Interviewer: The target is the DNA polymerase III delta N-terminal domain-containing protein from the Patescibacteria group.
Target sequence: MIYLFSGDDTKNKLLAYEKFLKSLPAQAGLIKSFEPFFISRNNFDPMQIESFYSGGSLFSSKSAIVFSNIFEYEETRDFVLEKLGLMGASSSDFIFLEGKLNKPILDAFKKSLPTGQAGGRQVAPRMNIFELPKEKKEKFNNFLVANAFAKKDKLNMWIYFRQAMDRGVGMEELIGVLFWKIKNMLVTKNLGKFSESELKNSASRLSYLLPEARKFGHDAEAVFERFLLEAF
Starting binder sequence: MREEFEELKRLYDEIEELFEELDENFPEYTEDDPMPVFKKVRVLFKEFEELLDEFDGSEFSEEAEEIYEKMHRAWYKIFFNI

Predicted complex (target, then binder):
Amino acid sequence: MIYLFSGDDTKNKLLAYEKFLKSLPAQAGLIKSFEPFFISRNNFDPMQIESFYSGGSLFSSKSAIVFSNIFEYEETRDFVLEKLGLMGASSSDFIFLEGKLNKPILDAFKKSLPTGQAGGRQVAPRMNIFELPKEKKEKFNNFLVANAFAKKDKLNMWIYFRQAMDRGVGMEELIGVLFWKIKNMLVTKNLGKFSESELKNSASRLSYLLPEARKFGHDAEAVFERFLLEAF
Amino acid sequence: MREEFEELKRLYDEIEELFEELDENFPEYTEDDPMPVFKKVRVLFKEFEELLDEFDGSEFSEEAEEIYEKMHRAWYKIFFNI
């Protein structure tokens, strides 16, 4: 089954996405053993993805797979567009968390959805489009994530991180932004709600995120997101 | 493979020069001023990773991965004077 969460209204998109993910374990109850598999361009492996929608997987049980911003890249986009029919027919859930998509891509998603009365209109929306009105569009600032980090504002930090992803900002750029902010807080002694040792520890951990993600084959975006959510 | 390894080292040096530029312009750069340098770092990191993938399974694979880790650590060490 395919589910799309798309658009530049990042706050409402993420709220709907989070509510949807929390509903997935409803069949399994309150057990924390159910965890989505997260895929971005950084860990995009066609053979692994094929195993999720083919019947030959070692883990033949129902899975949830979350794709993040893969339509920004021609290779990952073209692969998924070719396989949408197979993903849609699968018992596993393929969830797409994307920025604004053009009409040909949206039409391709519509073609992969089931038709008829139960086609996801009444029970579970399959296409969720979140667009800001033109007059209400926020001006993006690359330091919004760092400013929220400095205030220990976890919710806005996460929202600003997702906005950066929707705009194609790289992990290396966000690392630079965070290093810059942490150095400024240390040099000016404007530590806010942090101790000096907490800031130094965060900077040290930050320097290992991408090397460790590569070493263990983890998604760099997911590793970075976890770092932000666990930073304090 | 030796030529590719020397190119890895050249990329490392180029990236390290950008880290030094960032440190030298701290705190003169304000809010978005360092972003062009961060974007250059991202581009060079991607070139480094692409070249690194060519070493997969070779006799230089472990040493190339160590340089990758060193490069990420160098940003931290230079910027925080450690």
Every structure and every binding outcome discussed here is computed; none has been measured. The first step is F79L. Is that mutation a help, a hindrance, or neither for binding the target?

Designer: F79 sits near the end of the binder's third helix, against the target's F179, W180 and K183, and its backbone hydrogen-bonds to K183. The prediction is a hindrance, and a large one. L79 still touches F179 and K183, but the W180 contact and the backbone hydrogen bond are gone. Leucine is greasy but has no aromatic ring, which probably matters beside these aromatics. The starting design remains the working design.

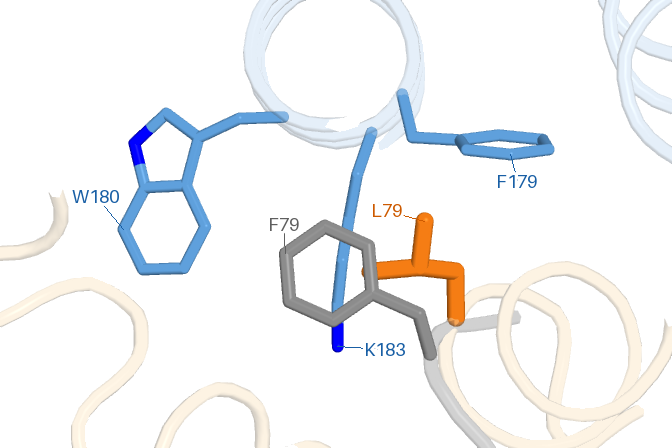
F79L in close-up, with the old side chain gray, the new one orange, and the target's F179, W180 and K183 blue. Each close-up shows one of several predicted models, with close polar atoms joined by dashes; some don't hold up in repeat predictions, and the text doesn't count them.

Interviewer: Step two makes four mutations: L22I, D32W, L52Q and F79W. Are they expected to enhance affinity or reduce it?

Designer: L22, on helix 1, rests on the target's W180. D32, on helix 2, just grazes N141, and L52, further along that helix, leans on R214. F79 has the role I just described. Together they are expected to reduce affinity, by a large margin. The model finds no trustworthy placement for this variant, so there are no new contacts to read and no way to say which mutation is responsible. The working design is unchanged.

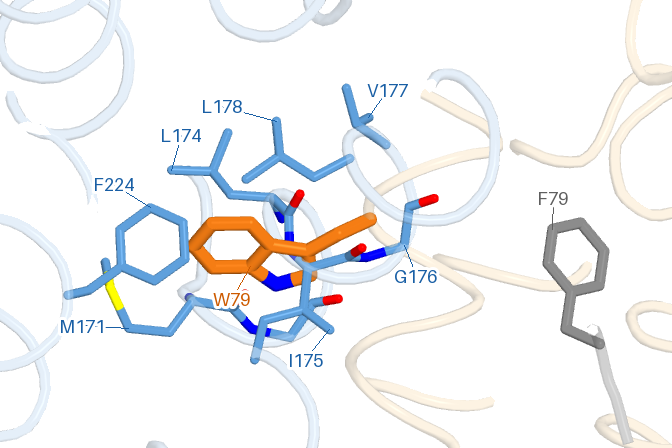
F79W, with the variant laid onto the earlier design's pose, near the target's I175, G176, V177 and L178.

Interviewer: Now F79E alone. Does it hurt or help binding to the target?

Designer: The same phenylalanine is at stake, with its contacts to F179, W180 and K183. The prediction is that glutamate hurts, badly. No reliable docked arrangement comes out, so its contacts are unknown. My inference is that a charged side chain is a poor substitute for an aromatic one against F179 and W180, even with the target's K183 nearby. The mutation is dropped.

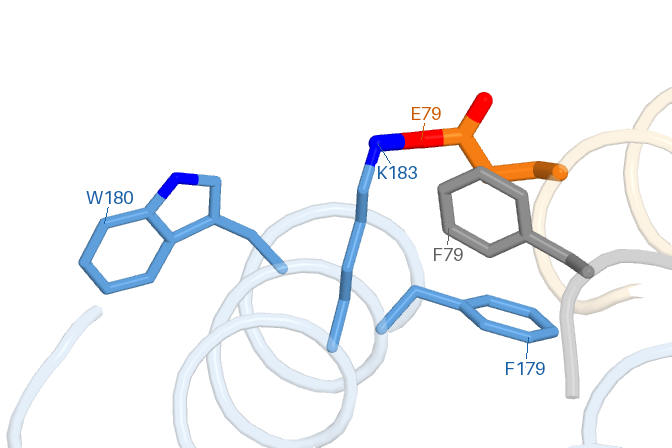
F79E beside the target's F179, W180 and K183.

Interviewer: Step four combines D23W, P34F, E69M and Y76V. What's your verdict: help, hindrance, or neither?

Designer: D23, on helix 1, forms a salt bridge with the target's K183. P34, early in helix 2, touches F143 and W180. On helix 3, E69 lies against P211, and Y76 covers F179, A203, S204 and S207. The verdict is a predicted hindrance, again large. The interface can't be modelled with confidence, so the blame can't be divided, though losing D23's charge and Y76's ring are both plausible contributors. The working design stands.

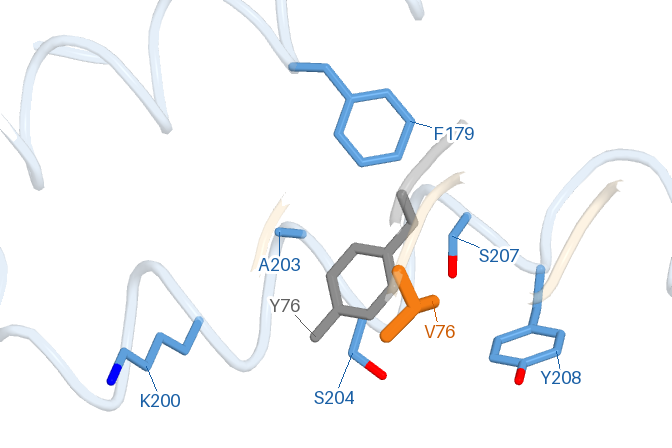
Y76V near the target's F179, A203, S204 and S207.

Interviewer: Next come F26E, E31M, R42Q and R73H. Enhancing or reducing?

Designer: F26, in the loop between the first two helices, sits among the target's W180, K183, N184 and V187. E31, on helix 2, hydrogen-bonds to N141 and touches F143. R42, mid-helix 2, pairs with E173, hydrogen-bonds to the backbone of G168, and also touches G170 and E172. R73, on helix 3, hydrogen-bonds to S207 and Y208. The set is expected to be strongly reducing. No dependable pose survives, and with four contact residues altered at once, no single cause can be named. Nothing carries forward.

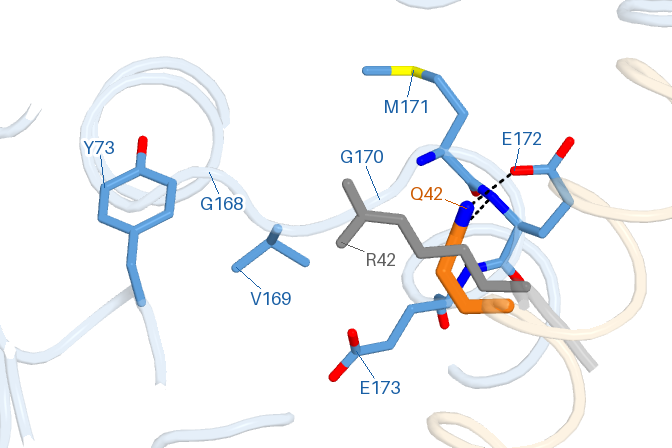
R42Q near the target's G168, G170, E172 and E173.

Interviewer: Step six is E49L, by itself. Does it hurt or help?

Designer: E49, on helix 2, places a negative charge close to the target's E172, which is also negative. Even so, the model says leucine hurts, by a lot. L49 rests on E172, and the binder's Y68 gains a hydrogen bond to that same residue. Meanwhile M35 loses V177, and R42 loses its hydrogen bond to G168 and its touch on G170. Those shifts don't clearly explain so large a drop. The glutamate stays.

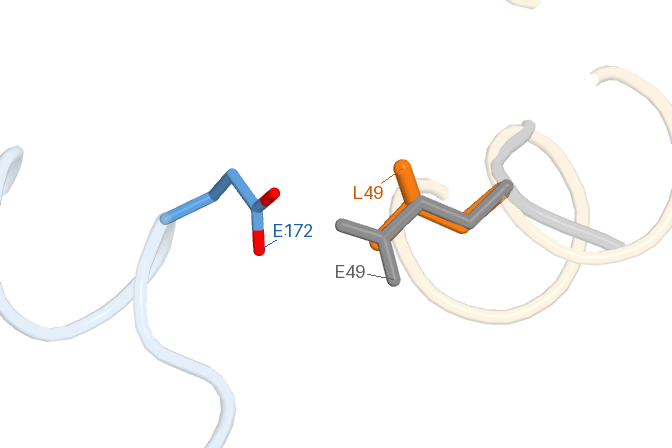
E49L at the target's E172, with the old binder laid onto the new pose.

Interviewer: Then Y29Q, M35L, K39L and E49D together. Help, hindrance, or neither?

Designer: Y29, in the loop before helix 2, lies on the target's W180. On helix 2, M35 touches N142, F143 and V177, K39 touches E173, and E49 is the acid near E172. The group is a predicted hindrance, and a severe one. The model can't settle on a pose, so the individual effects stay hidden. The working design is still the starting one.

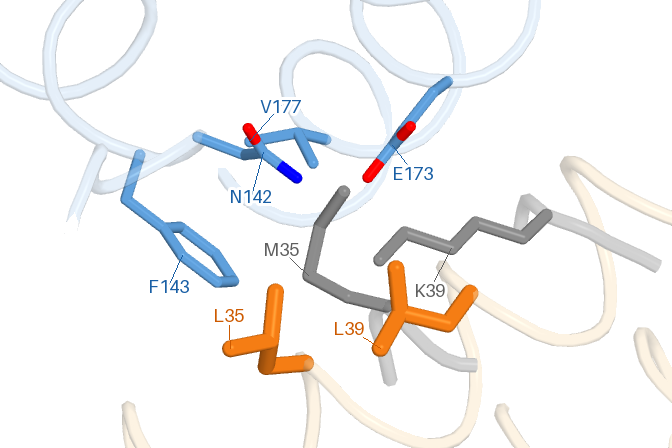
M35L and K39L near the target's N142, F143, E173 and V177.

Interviewer: Step eight has K39I, F45L, E65K and F79Q. Is affinity expected to rise or fall?

Designer: K39 and F45, both on helix 2, touch the target's E173 and E172 respectively. E65, on helix 3, forms a salt bridge with R214, and F79 sits at F179, W180 and K183. Affinity is expected to fall steeply. There is no confident complex to inspect. E65K would set positive against positive at R214, which is a reasonable suspect, but this step doesn't isolate it. All four are discarded.

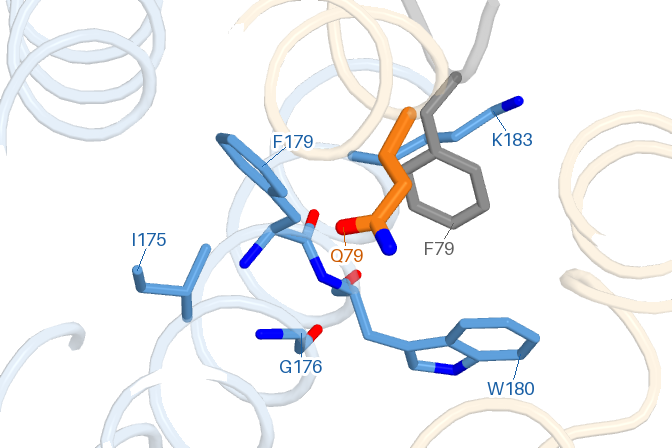
F79Q, laid onto the earlier design's pose, near the target's F179, W180 and K183.

Interviewer: K46L is next, alone. Does it hurt or help?

Designer: K46, on helix 2, makes a salt bridge with the target's E172. Replacing it with leucine is predicted to help, plainly. L46 only grazes E172, so a charge pair disappears and nothing obvious takes its place. The contacts don't explain the gain; they suggest only that this salt bridge is dispensable. K46L is carried forward, and the working design now includes it.

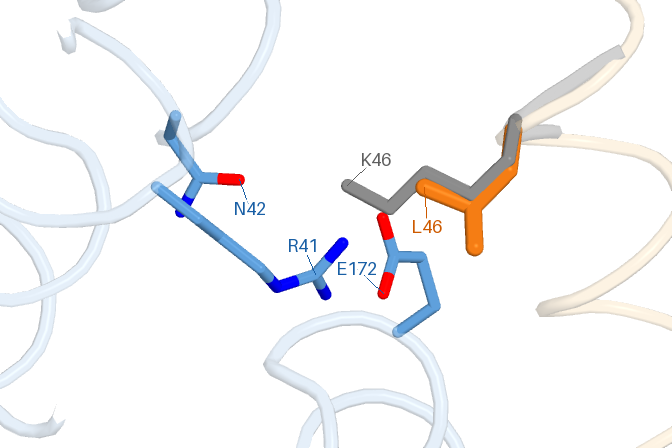
K46L near the target's E172.

Interviewer: On that new working design, M35Q. A help, a hindrance, or neither?

Designer: M35 touches the target's N142, F143 and V177 from helix 2. Glutamine here is a predicted hindrance, and a large one. Q35 hydrogen-bonds to N141 and keeps F143, but gives up N142 and V177, while R73 loses a hydrogen bond to S204. A greasy contact is traded for a polar one, yet that alone doesn't clearly account for the size of the drop. M35 stays.

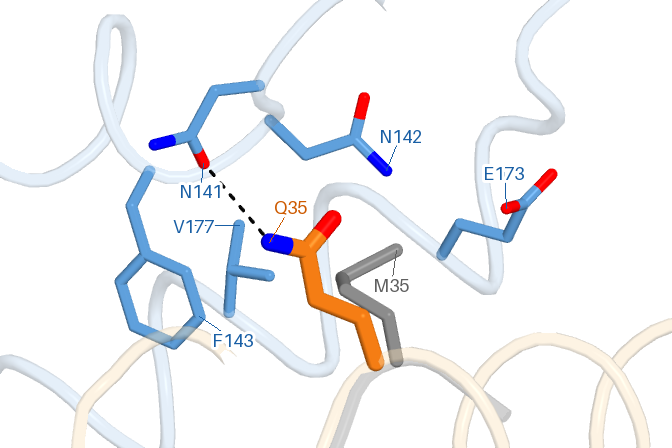
M35Q near the target's N141, N142, F143 and V177.

Interviewer: R42G. Would you expect it to enhance affinity or reduce it?

Designer: This is the arginine that pairs with the target's E173, hydrogen-bonds to the backbone of G168, and touches G170 and E172. Glycine is expected to reduce affinity sharply. G42 just brushes E172, and K39 loses its contact with E173 as well. The likely reason is simple: glycine has no side chain, so the positive charge facing two acidic residues is gone. The arginine is kept.

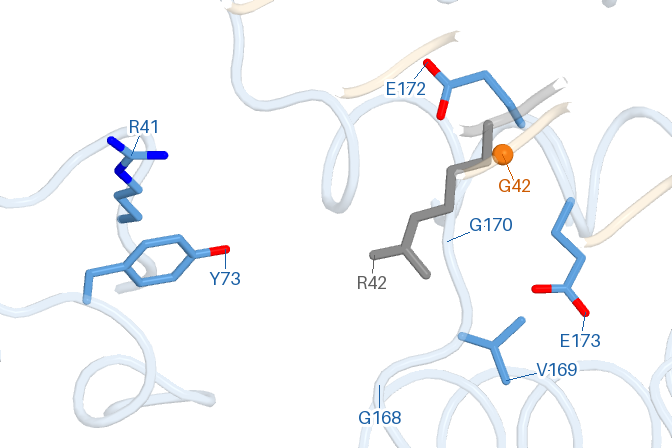
R42G near the target's G168, G170, E172 and E173.

Interviewer: Step twelve: L52N, D53N, E69R and R73Y. Hurt or help?

Designer: At the end of helix 2, L52 rests on the target's R214 and D53 forms a salt bridge with it. On helix 3, E69 touches Y208 and P211, while R73 hydrogen-bonds to S204, S207 and Y208. The model says the combination hurts, heavily. It gives no believable pose. D53N removes a charge that pairs with R214, but its share can't be separated from the rest. The working design is as before.

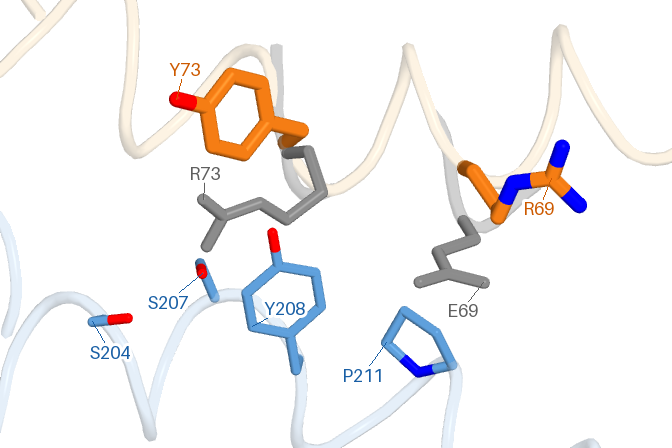
R73Y and E69R near the target's S204, S207, Y208 and P211.

Interviewer: And D23N, R73Q, Y76W and F79T?

Designer: D23 pairs with the target's K183, and R73 hydrogen-bonds to S204, S207 and Y208. Y76 covers A203, S204 and S207, and F79 holds its place at F179, W180 and K183. My verdict is a predicted hindrance, another large one. The complex isn't confidently modelled, so whether tryptophan could suit position 76 by itself remains open. None of the four is kept.

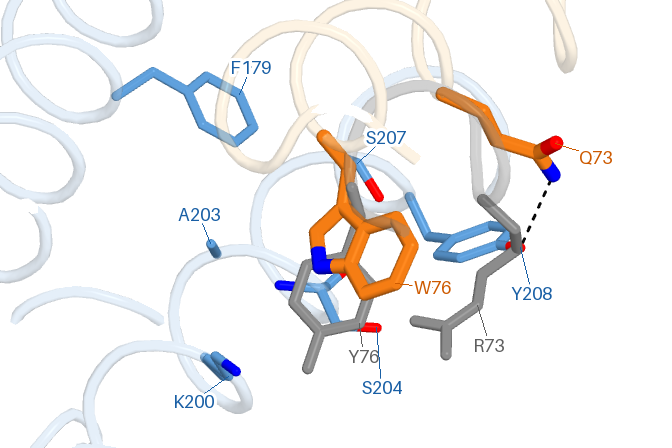
Y76W and R73Q near the target's A203, S204, S207 and Y208.

Interviewer: Y29D alone: enhancing or reducing?

Designer: Y29 lies on the target's W180 from the loop. Aspartate is expected to be strongly reducing. D29 has no lasting contact with the target, and some losses appear elsewhere, including R42's hydrogen bond to G168. A small, charged side chain probably can't replace an aromatic one against tryptophan. The tyrosine stays.

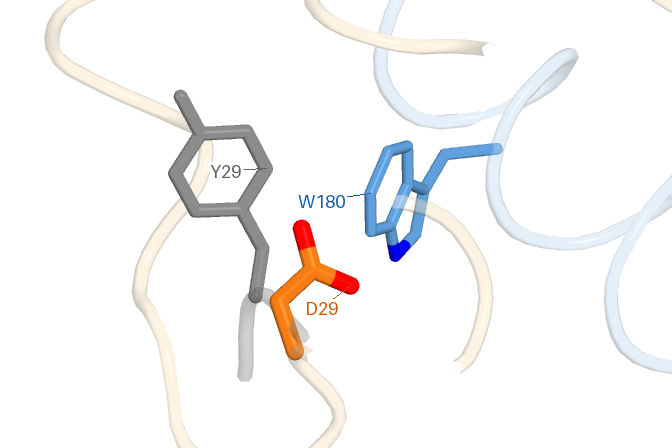
Y29D beside the target's W180.

Interviewer: Y76T, also alone. Does it hurt or help?

Designer: Y76 covers the target's A203, S204 and S207 from helix 3. Threonine is predicted to hurt, and by a lot. T76 only skims those residues and F179, and R42 loses its salt bridge with E173. Threonine is smaller and has no ring, so it likely leaves this patch poorly covered. The working design holds.

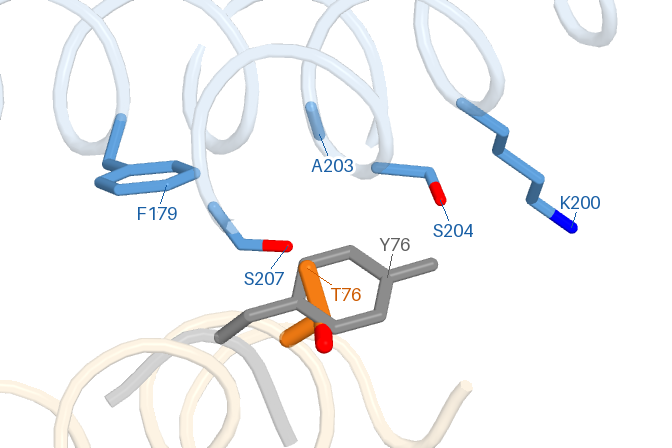
Y76T near the target's F179, A203, S204 and S207.

Interviewer: Step sixteen: P34A, M35Q, E49L and W75A. Help, hindrance, or neither?

Designer: P34 touches the target's F143 and W180; M35 touches N142, F143 and V177; E49 is the acid near E172; and W75, on helix 3, touches I175, G176 and F179. Together they are a predicted help, a plain one. A34 keeps both its contacts, Q35 keeps N142, L49 barely reaches E172 and R214, and A75 keeps only F179. Elsewhere, E31 gains a hydrogen bond to N147 and F38 gains F143, while R42 gives up G168. M35Q and E49L each look harmful alone, so their effect seems to depend on company. Which mutation drives the gain is unresolved. All four join K46L in the working design.

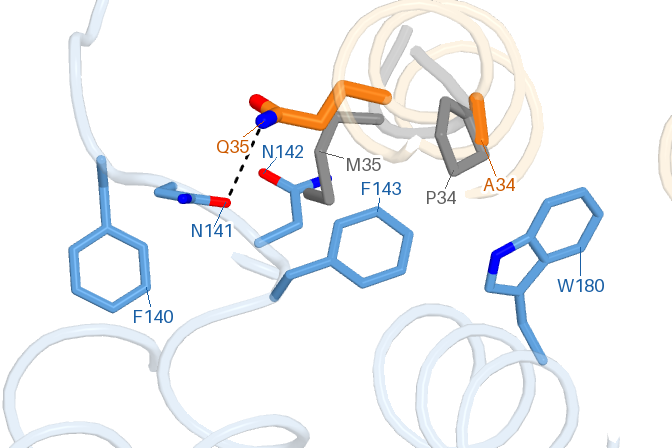
M35Q and P34A near the target's N141, N142, F143 and W180, with the old binder laid onto the new pose.

Interviewer: From there, L22M, E31K, F79Y and I82A. Enhancing or reducing?

Designer: L22 rests on the target's W180. E31 now touches F143, hydrogen-bonds to N147 and pairs with K181. F79 touches F179, with its backbone bonded to K183, and I82, at the chain's end, has no steady contact. The set is expected to be strongly reducing, with no reliable pose. E31K would put like charges together at K181, a plausible problem but not an isolated one. The mutations are dropped.

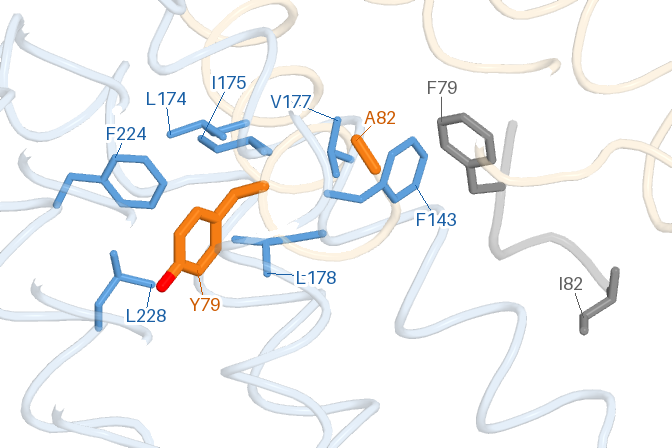
F79Y and I82A, laid onto the earlier design's pose, near the target's F143, I175, V177 and F224.

Interviewer: Step eighteen is K39Q. Hurt or help?

Designer: K39, on helix 2, only grazes the target's E138, N142 and E173. The prediction is neither: binding comes out about the same. Q39 grazes K139 and E173 instead. With so little contact to begin with, there is probably little to lose. The working design keeps its lysine.

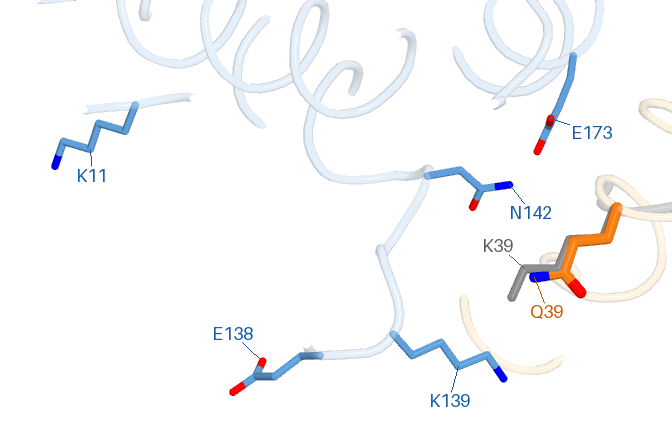
K39Q near the target's E138, K139, N142 and E173.

Interviewer: So which design ends up best?

Designer: The one from step sixteen, carrying K46L, P34A, M35Q, E49L and W75A. It is predicted to bind better than the start.
Final binder sequence: MREEFEELKRLYDEIEELFEELDENFPEYTEDDAQPVFKKVRVLFLEFLELLDEFDGSEFSEEAEEIYEKMHRAAYKIFFNI

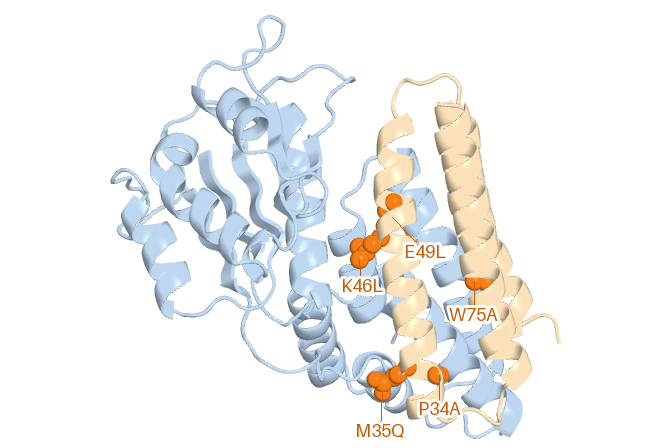
The whole final complex, with the target pale blue, the binder pale orange, and the side chains that differ from the start as orange spheres.

Interviewer: What does this target want from a binder?

Designer: The predictions favor aromatic side chains over the target's F179 and W180. F79 is the clearest case: leucine and glutamate each fail alone, and no mixed step that changes it succeeds. Y29 belongs on W180, where aspartate fails. Y76 belongs over A203, S204 and S207, where threonine is too slight.

They also favor a positive charge at position 42, facing E172 and E173, since glycine there is costly. Acids at 23, 53 and 65 match the target's K183 and R214. Every step that changes one of them loses, but always in company, so that advice is tentative.

Not every charge pair matters, though: K46 gives way to leucine with a predicted gain, and K39 accepts glutamine at no clear cost. Positions 35 and 49 depend on context. Q35 and L49 look poor alone but sit within the best design, as do A34 and A75, which are never tested singly.

What to avoid is putting small or acidic side chains where the aromatics sit, or removing the arginine at 42. It also pays to test mutations singly where possible, because a failed group of four says little about any one of them.